The target was an SCP2 domain-containing protein from Vagococcus.

Target sequence: MLEERRKAEMISHELLRYFFTQRTKGIQMSIVFEDNQFVVTVQGEMANSPQDLEDFTWLLSVERDPDLDEYAEGLVGTHHEAEDFALLGIMTDKAEVDFTEGKLTVKLYRAFLFQK

Starting nanobody, numbered sequentially along the chain: EVQLVESGGGLVQAGESLRLSCAASGSLDGFSLIGWYRQPPGKQREGVAAIIRQIVLLYAESVKGRFAISKANAKNTVYLQMNSLRPEDTAVYYCKVNLQGVSYWGQGTQVTVSS

In silico complex, binder last:
């Protein structure tokens, strides 16, 4: 569980970096630990949908690969190329991206592979 | 400073295969992204397949199981194998690489799939 809390922190930090590249009036974040997974949600208000949102969403769709968790952790926060958002995909099972009425919402889901 | 030249496009019938090539002017080793994008008629350009950080493979959902990206480092060349082609795959296909935060694009090759 301590390892999963560290994962949630790193995932949240990297997801926040995407929102900081946008002109947002404010950011709300939640991290919820459930019985079998955690969910990171970041929401931000902005006038227009980001121009790079389709590419961002595609990068998040990279299939999770637990064998690469340490590789992804080694790169998160050290290099900030746009394609590095794929590191979030490697570490998460599901991503939901929604832009509705000036609000961008991103949810990232990560299932625990072992019991708490 | 990076030049990319695509080839291998053409007209094919549905169900056939094509292999696209993208020759780079230098080594592939420095690219943080190597990818194929396509622009269907009247639509925005979309991602098809990519190699990220030399290890992570990414495919558009519509092409999974049918397309395969690969590279030959010795030839500085990237490939897209396209199997079981459909009319919906009709597009101009572009090669793209990212180097040190800068994207470089090829000029594109036309793929047309007839029913």
């Amino acid at each position: 569980m301590l390892e999963e809390r560290r994962k949630a922190e790193m995932i949240s930090h990297e997801l926040l970096r995407y929102f900081f590249t946008q002109r947002t009036k404010g950011i709300q974040m939640s991290i919820v630990f459930e019985d079998n997974q955690f969910v990171v949600t970041v929401q931000g208000e902005m006038a227009n949908s980001p121009q790079d949102l389709e590419d961002f969403t595609w990068l998040l769709s990279v299939e999770r690969d637990p064998d690469l968790d340490e590789y992804a952790e080694g790169l998160v926060g050290t290099h900030h190329e746009a394609e590095d958002f794929a590191l979030l995909g490697i570490m998460t099972d599901k991503a939901e991206v929604d832009f509705t009425e000036g609000k961008l919402t991103v949810k990232l889901y990560r299932a625990f592979l072992f019991q708490k | 400073e990076v030049q990319l030249v695509e080839s291998g496009g053409g007209l094919v019938q549905a169900g056939e295969s094509l292999r696209l090539s993208c020759a780079a002017s230098g080594s592939l080793d420095g690219f943080s992204l190597i990818g194929w994008y396509r622009q269907p008629p009247g639509k925005q350009r979309e991602g098809v397949a990519a190699i990220i950080r030399q290890i992570v493979l990414l495919y558009a959902e519509s092409v999974k199981g049918r397309f395969a990206i690969s590279k030959a480092n010795a030839k500085n060349t990237v490939y897209l194998q396209m199997n079981s082609l459909r009319p919906e795959d009709t597009a101009v296909y572009y090669c793209k690489v990212n180097l040190q935060g800068v994207s470089y694009w090829g000029q594109g090759t036309q793929v047309t799939v007839s029913s």

All structures and outcomes described here were predicted by computation, and none was measured experimentally.

## Trial 1: p.Ile52Tyr

The substitution p.Ile52Tyr replaced a CDR2 residue of the binder that lay against target Glu83 and Ala86. Predicted affinity fell sharply relative to the starting design, which was retained. The variant could not be placed reliably on the target, possibly because the site had too little room for a tyrosine ring.

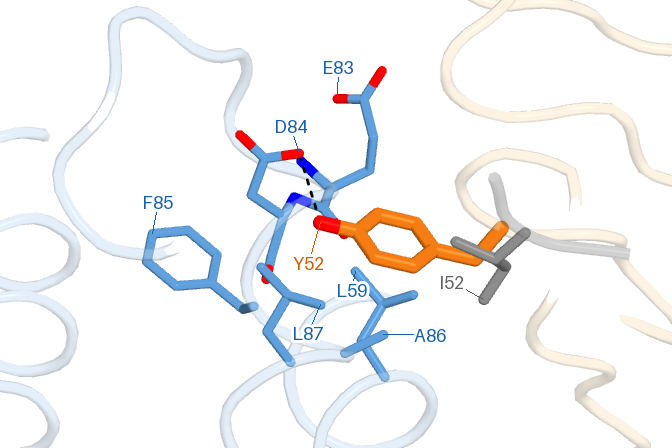
Binder p.Ile52Tyr, with the old side chain in gray, the new one in orange, and target residues, including Glu83 and Ala86, in blue. Throughout, dashed lines are the polar contacts of just the one model drawn; the text follows the consensus of the predictions, so the two can differ.

## Trial 2: p.Leu58Trp

Binder Leu58, in CDR2, nestled against target Trp58, Leu59 and Val62. Enlarging it through p.Leu58Trp left the modelled hold far looser, and leucine was kept. No dependable binding orientation emerged, suggesting that the indole was too bulky for this hydrophobic patch.

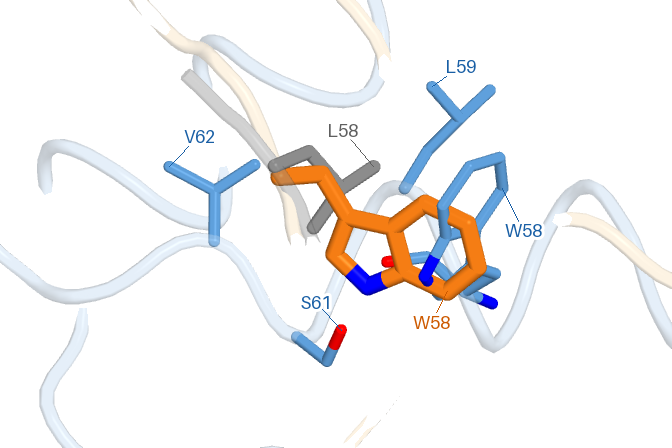
Binder p.Leu58Trp, superimposed on the earlier design's pose, beside target Trp58, Leu59, Ser61 and Val62.

## Trial 3: p.Leu33Phe

In CDR1, p.Leu33Phe altered a binder side chain that rested on target Glu83. The variant was predicted to bind more readily and became the best design so far. Phe33 touched the same glutamate, so no new partner explained the gain, although the broader ring may have covered the surface more fully.

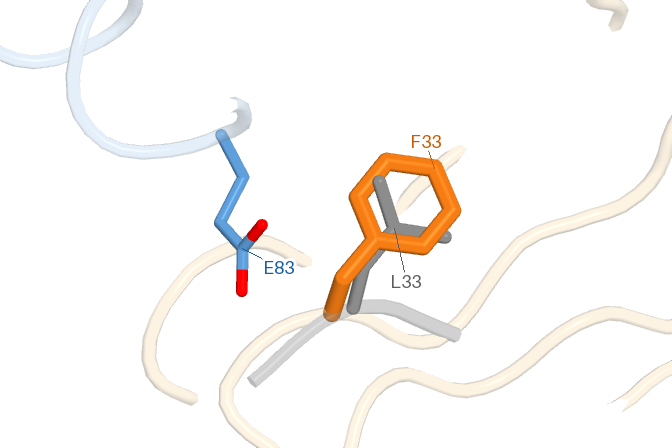
Binder p.Leu33Phe beside target Glu83.

## Trial 4: p.Gln100Glu

The substitution p.Gln100Glu introduced a negative charge into CDR3, where binder Gln100 only grazed target Glu81. Its computed effect on binding was about neutral, and it was not adopted. Glu100 remained equally peripheral, probably too exposed to solvent for the like charges to matter.

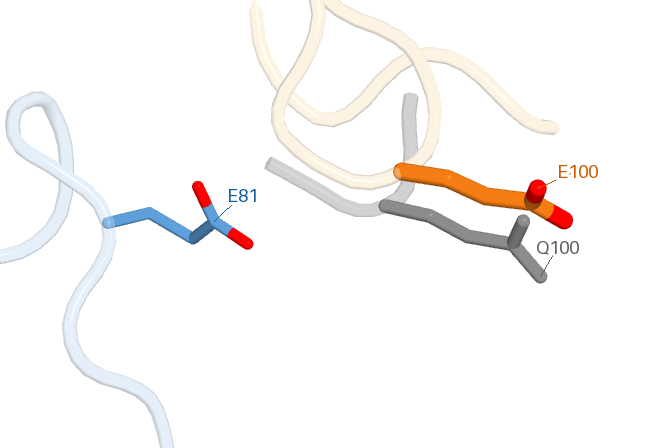
Binder p.Gln100Glu near target Glu81.

## Trial 5: p.Leu58Asn

With p.Leu58Asn, a polar amide replaced the binder leucine that contacted target Trp58, Leu59 and Val62. The predicted verdict was a loss, so leucine stayed. Asn58 hydrogen-bonded to the backbone of target Trp58 and still touched Trp58 and Val62, but no longer Leu59. Binder Gly101 also lost its backbone hydrogen bond to target Glu81. The new bond apparently did not repay these losses.

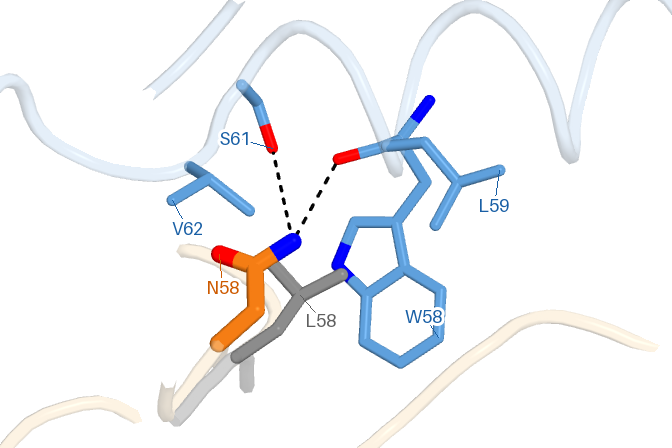
Binder p.Leu58Asn with target Trp58, Leu59, Ser61 and Val62.

## Trial 6: p.Leu58Phe

The same binder leucine, seated against target Trp58, Leu59 and Val62, was next changed by p.Leu58Phe. With phenylalanine installed, the nanobody was expected to be a far inferior binder, and the change was discarded. As with tryptophan, no credible complex was obtained, which suggested that hydrophobicity could not compensate for an oversized ring.

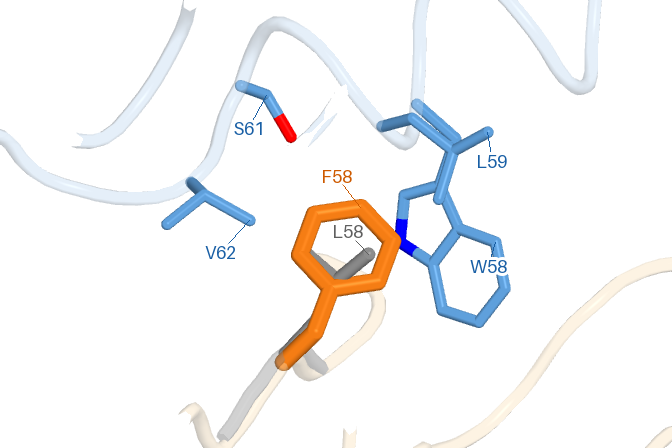
Binder p.Leu58Phe, superimposed on the earlier design's pose, beside target Trp58, Leu59, Ser61 and Val62.

## Trial 7: p.Arg53Leu

The substitution p.Arg53Leu removed a CDR2 arginine that leaned on target His79 and formed a salt bridge with Asp84. Predicted affinity increased over the best design so far, and the substitution was carried forward.

Binder Leu53 lay against target Leu75, Glu83 and Leu87, and this largely nonpolar packing may have been worth more than the ion pair. The surrounding contacts shifted too. Binder Phe33 moved from target Glu83 to Leu59, and binder Tyr37 gained a hydrogen bond to target Asp55, while binder Ile55 and Val56 lost their respective packing against target Tyr71 and Val62.

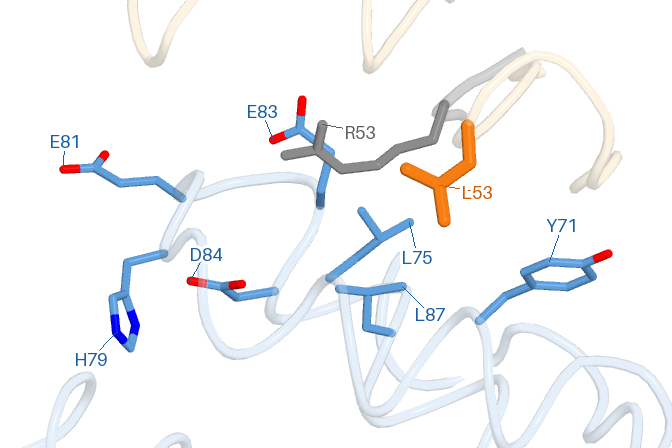
Binder p.Arg53Leu among target residues including Leu75, His79, Glu83, Asp84 and Leu87.

## Trial 8: p.Ser32Gly + p.Leu53Gly + p.Leu58Ala

This combination truncated three binder residues. Ser32, in CDR1, had hydrogen-bonded to target Glu83, Leu53 had touched target Leu75, Glu83 and Leu87, and Leu58 had met target Trp58, Leu59 and Val62. Together the substitutions left the predicted hold much looser, and none was kept. No reliable placement was found, plausibly because so much contact surface had been removed, but the individual effects could not be separated.

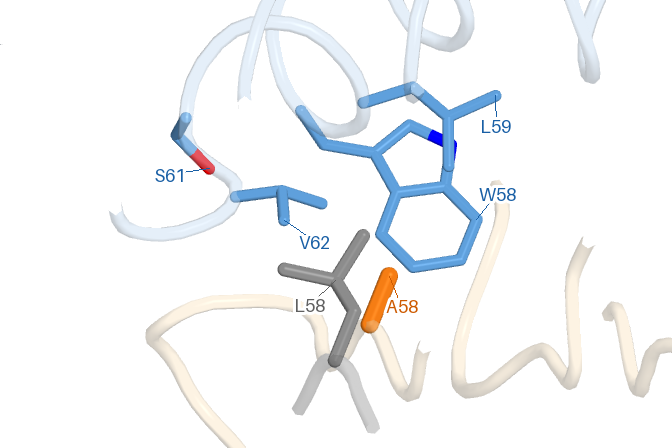
Binder p.Leu58Ala with target Trp58, Leu59, Ser61 and Val62.

## Trial 9: p.Leu58Trp

The substitution p.Leu58Trp recurred in the binder now carrying Phe33 and Leu53, where Leu58 still contacted target Trp58, Leu59 and Val62. The variant was predicted to bind far less readily and was set aside. Its orientation was again uncertain, implying that the intervening changes had made no room for an indole.

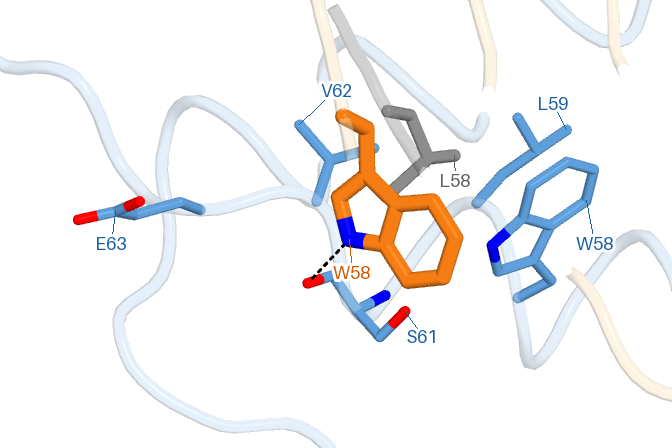
Binder p.Leu58Trp with target Trp58, Leu59, Ser61, Val62 and Glu63.

## Trial 10: p.Lys96Pro

At the base of CDR3, p.Lys96Pro replaced a binder lysine that just brushed target Asp55. The computed effect was unfavorable for binding, and lysine was retained. Pro96 made no lasting target contact. Binder Leu53 exchanged target Leu75 for Leu68 and Ile90, which binder Ile55 and Val56 respectively relinquished, and binder Phe33 regained target Glu83. Proline, which restricts the backbone and lacks an amide hydrogen, may have disturbed how the binder sat.

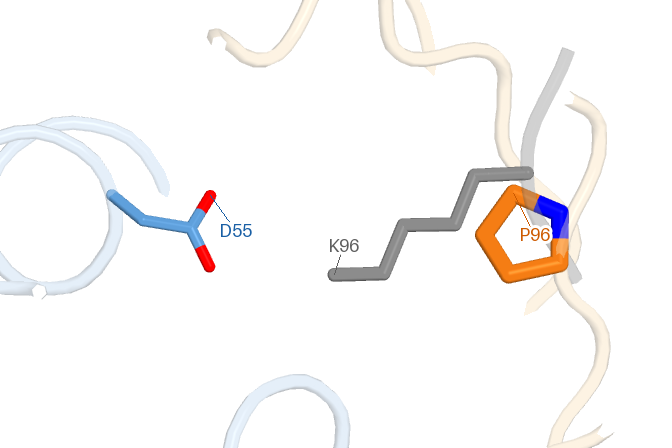
Binder p.Lys96Pro near target Asp55.

## Trial 11: p.Tyr59Arg

Binder Tyr59, in CDR2, was only in marginal contact with target Trp58 when p.Tyr59Arg was introduced. The predicted verdict was roughly neutral, and tyrosine stayed. Arg59 likewise skimmed that tryptophan, suggesting a minor role for this side chain. Elsewhere, binder Leu53 traded target Leu75 for His79, and binder Ile55 and Val56 recovered target Tyr71 and Val62, without evident net benefit.

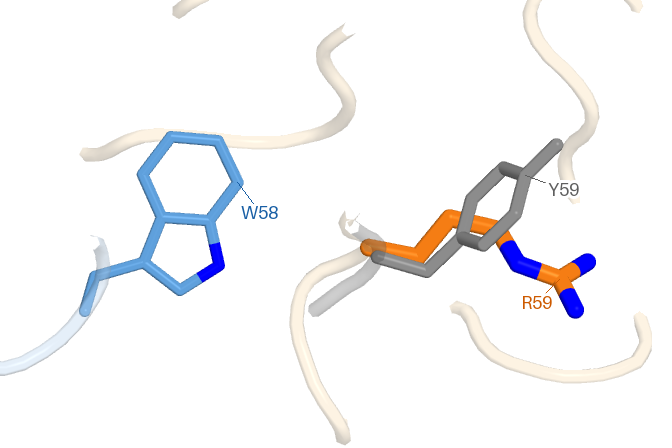
Binder p.Tyr59Arg near target Trp58.

## Trial 12: p.Phe33Leu + p.Leu58Asn + p.Tyr59Leu

Of the binder residues replaced here, Phe33 had rested on target Leu59, Leu58 had contacted target Trp58, Leu59 and Val62, and Tyr59 had grazed target Trp58. With all three substitutions installed, the nanobody was modelled as a much poorer binder, and the set was dropped. No trustworthy complex resulted. Leu33 and Asn58 had each fared worse in single comparisons and may jointly have uncovered target Leu59, whereas p.Tyr59Leu was not isolated.

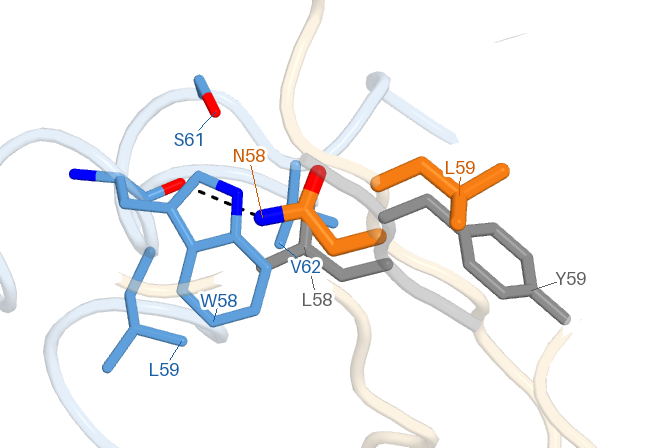
Binder p.Leu58Asn + p.Tyr59Leu with target Trp58, Leu59, Ser61 and Val62.

## Trial 13: p.Leu58His

The substitution p.Leu58His placed an imidazole where the binder's leucine had met target Trp58, Leu59 and Val62. Predicted affinity rose, making this the best design so far.

His58 hydrogen-bonded to target Trp58, including its backbone, and to Ser61, while packing against both and Val62. The compact polar ring probably combined packing and hydrogen bonding more effectively than asparagine, without the bulk of phenylalanine or tryptophan. Binder Ile52 also reached target Val62, and binder Ser103 hydrogen-bonded to target Glu81. Against this, binder Glu46 approached the like-charged target Glu54, and binder Leu53 and Val56 lost their packing with target Leu75 and Ile90.

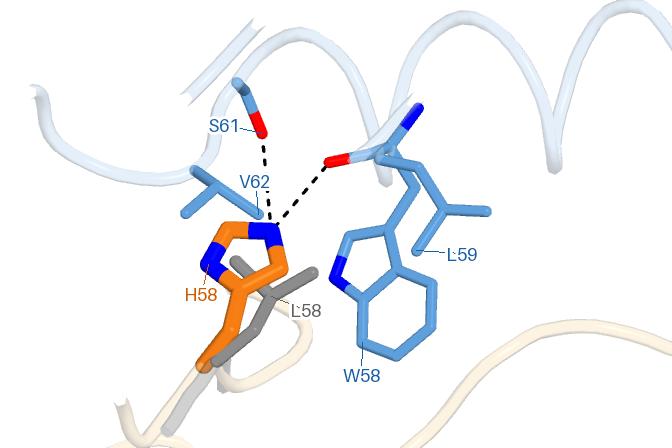
Binder p.Leu58His with target Trp58, Leu59, Ser61 and Val62.

## Trial 14: p.Gly30Gln

In CDR1, p.Gly30Gln added a side chain at a binder position with no persistent target contact. It left the predicted hold essentially as it was and was not retained. Gln30 found no stable partner either, presumably because it lay outside the interface.

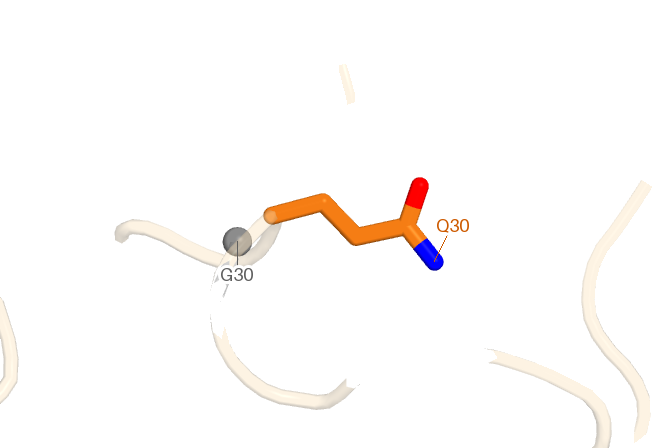
Binder p.Gly30Gln, with no target residue close enough to be drawn.

## Trial 15: p.Gln54Asp + p.Val56Ile + p.Gln100Glu

Before these substitutions, binder Gln54 in CDR2 and Gln100 in CDR3 had no steady partners on the target, while binder Val56 only skirted target Val62, Asp65, Leu68 and Ile90. The variant was predicted to bind more readily, and all three changes were carried forward.

Ile56 settled against target Val62 and Ile90, whereas Asp54 and Glu100 remained unengaged. Binder Ile52 and Leu53 gained packing against target Glu83, as did binder Ile55 against target Tyr71, and binder Glu46 drew away from target Glu54. Binder Phe33 and Ile52 lost target Leu59 and Val62, respectively. Isoleucine's longer reach was a plausible explanation, but the gain could be assigned only to the combination.

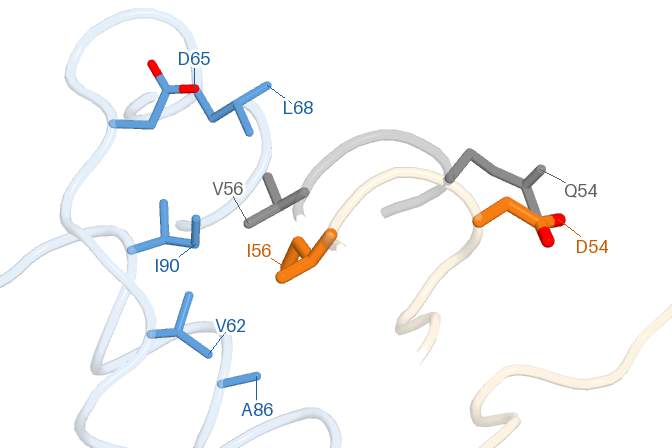
Binder p.Gln54Asp + p.Val56Ile with target Val62, Asp65, Leu68, Ala86 and Ile90.

## Trial 16: p.Tyr59Phe

The substitution p.Tyr59Phe removed the hydroxyl from binder Tyr59, which at this stage made a backbone hydrogen bond to target Trp58. The modelled effect on binding was approximately neutral, and tyrosine was kept. Phe59 preserved the bond, consistent with an interaction that did not need the hydroxyl.

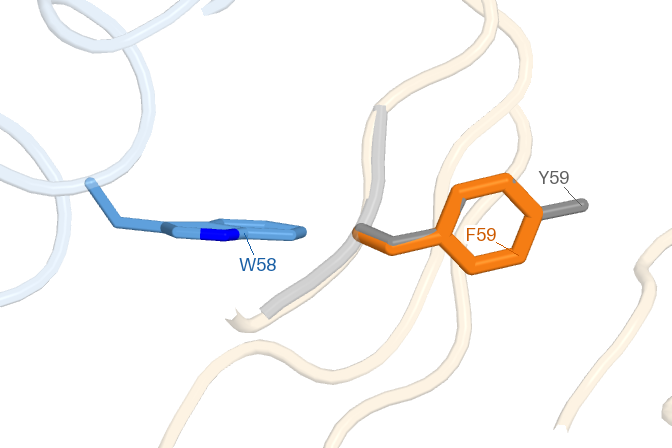
Binder p.Tyr59Phe beside target Trp58.

## The resulting design and the target's preferences

The best design overall came from trial 15 and carried p.Leu33Phe + p.Arg53Leu + p.Gln54Asp + p.Val56Ile + p.Leu58His + p.Gln100Glu. It was predicted to bind far better than the starting nanobody, with a confidently modelled interface.

Final sequence: EVQLVESGGGLVQAGESLRLSCAASGSLDGFSFIGWYRQPPGKQREGVAAIILDIILHYAESVKGRFAISKANAKNTVYLQMNSLRPEDTAVYYCKVNLEGVSYWGQGTQVTVSS

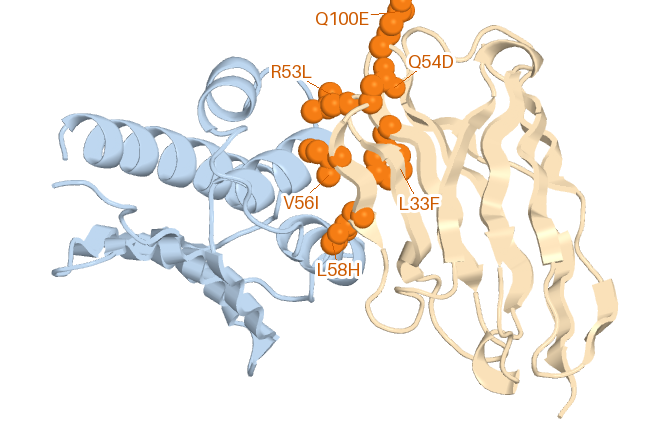
The final complex, with the target in pale blue, the binder in pale orange, and side chains that differ from the start as orange spheres.

The predictions favored a binder that engaged this largely helical site mainly through CDR2, with aliphatic side chains at positions 52, 53, 55 and 56. Ile52 covered target Glu83 and Ala86, Leu53 met target His79, Glu83 and Leu87, Ile55 lay on target Leu68 and Tyr71, and Ile56 reached target Val62 and Ile90. At binder position 58 they preferred histidine, which could both pack against and hydrogen-bond to target Trp58 and Ser61. At binder position 33 they preferred phenylalanine, which finally rested on target Ala82.

Hydrogen bonds framed this core, from binder Ser32 and Asn98 to target Glu83 and from binder framework Tyr37 to target Asp55, although none was tested alone. Binder positions 30, 59 and 100 were largely indifferent to the single substitutions tried. The predictions disfavored tyrosine at 52, arginine at 53, tryptophan, phenylalanine or asparagine at 58, proline at 96, and the joint truncation of positions 32, 53 and 58.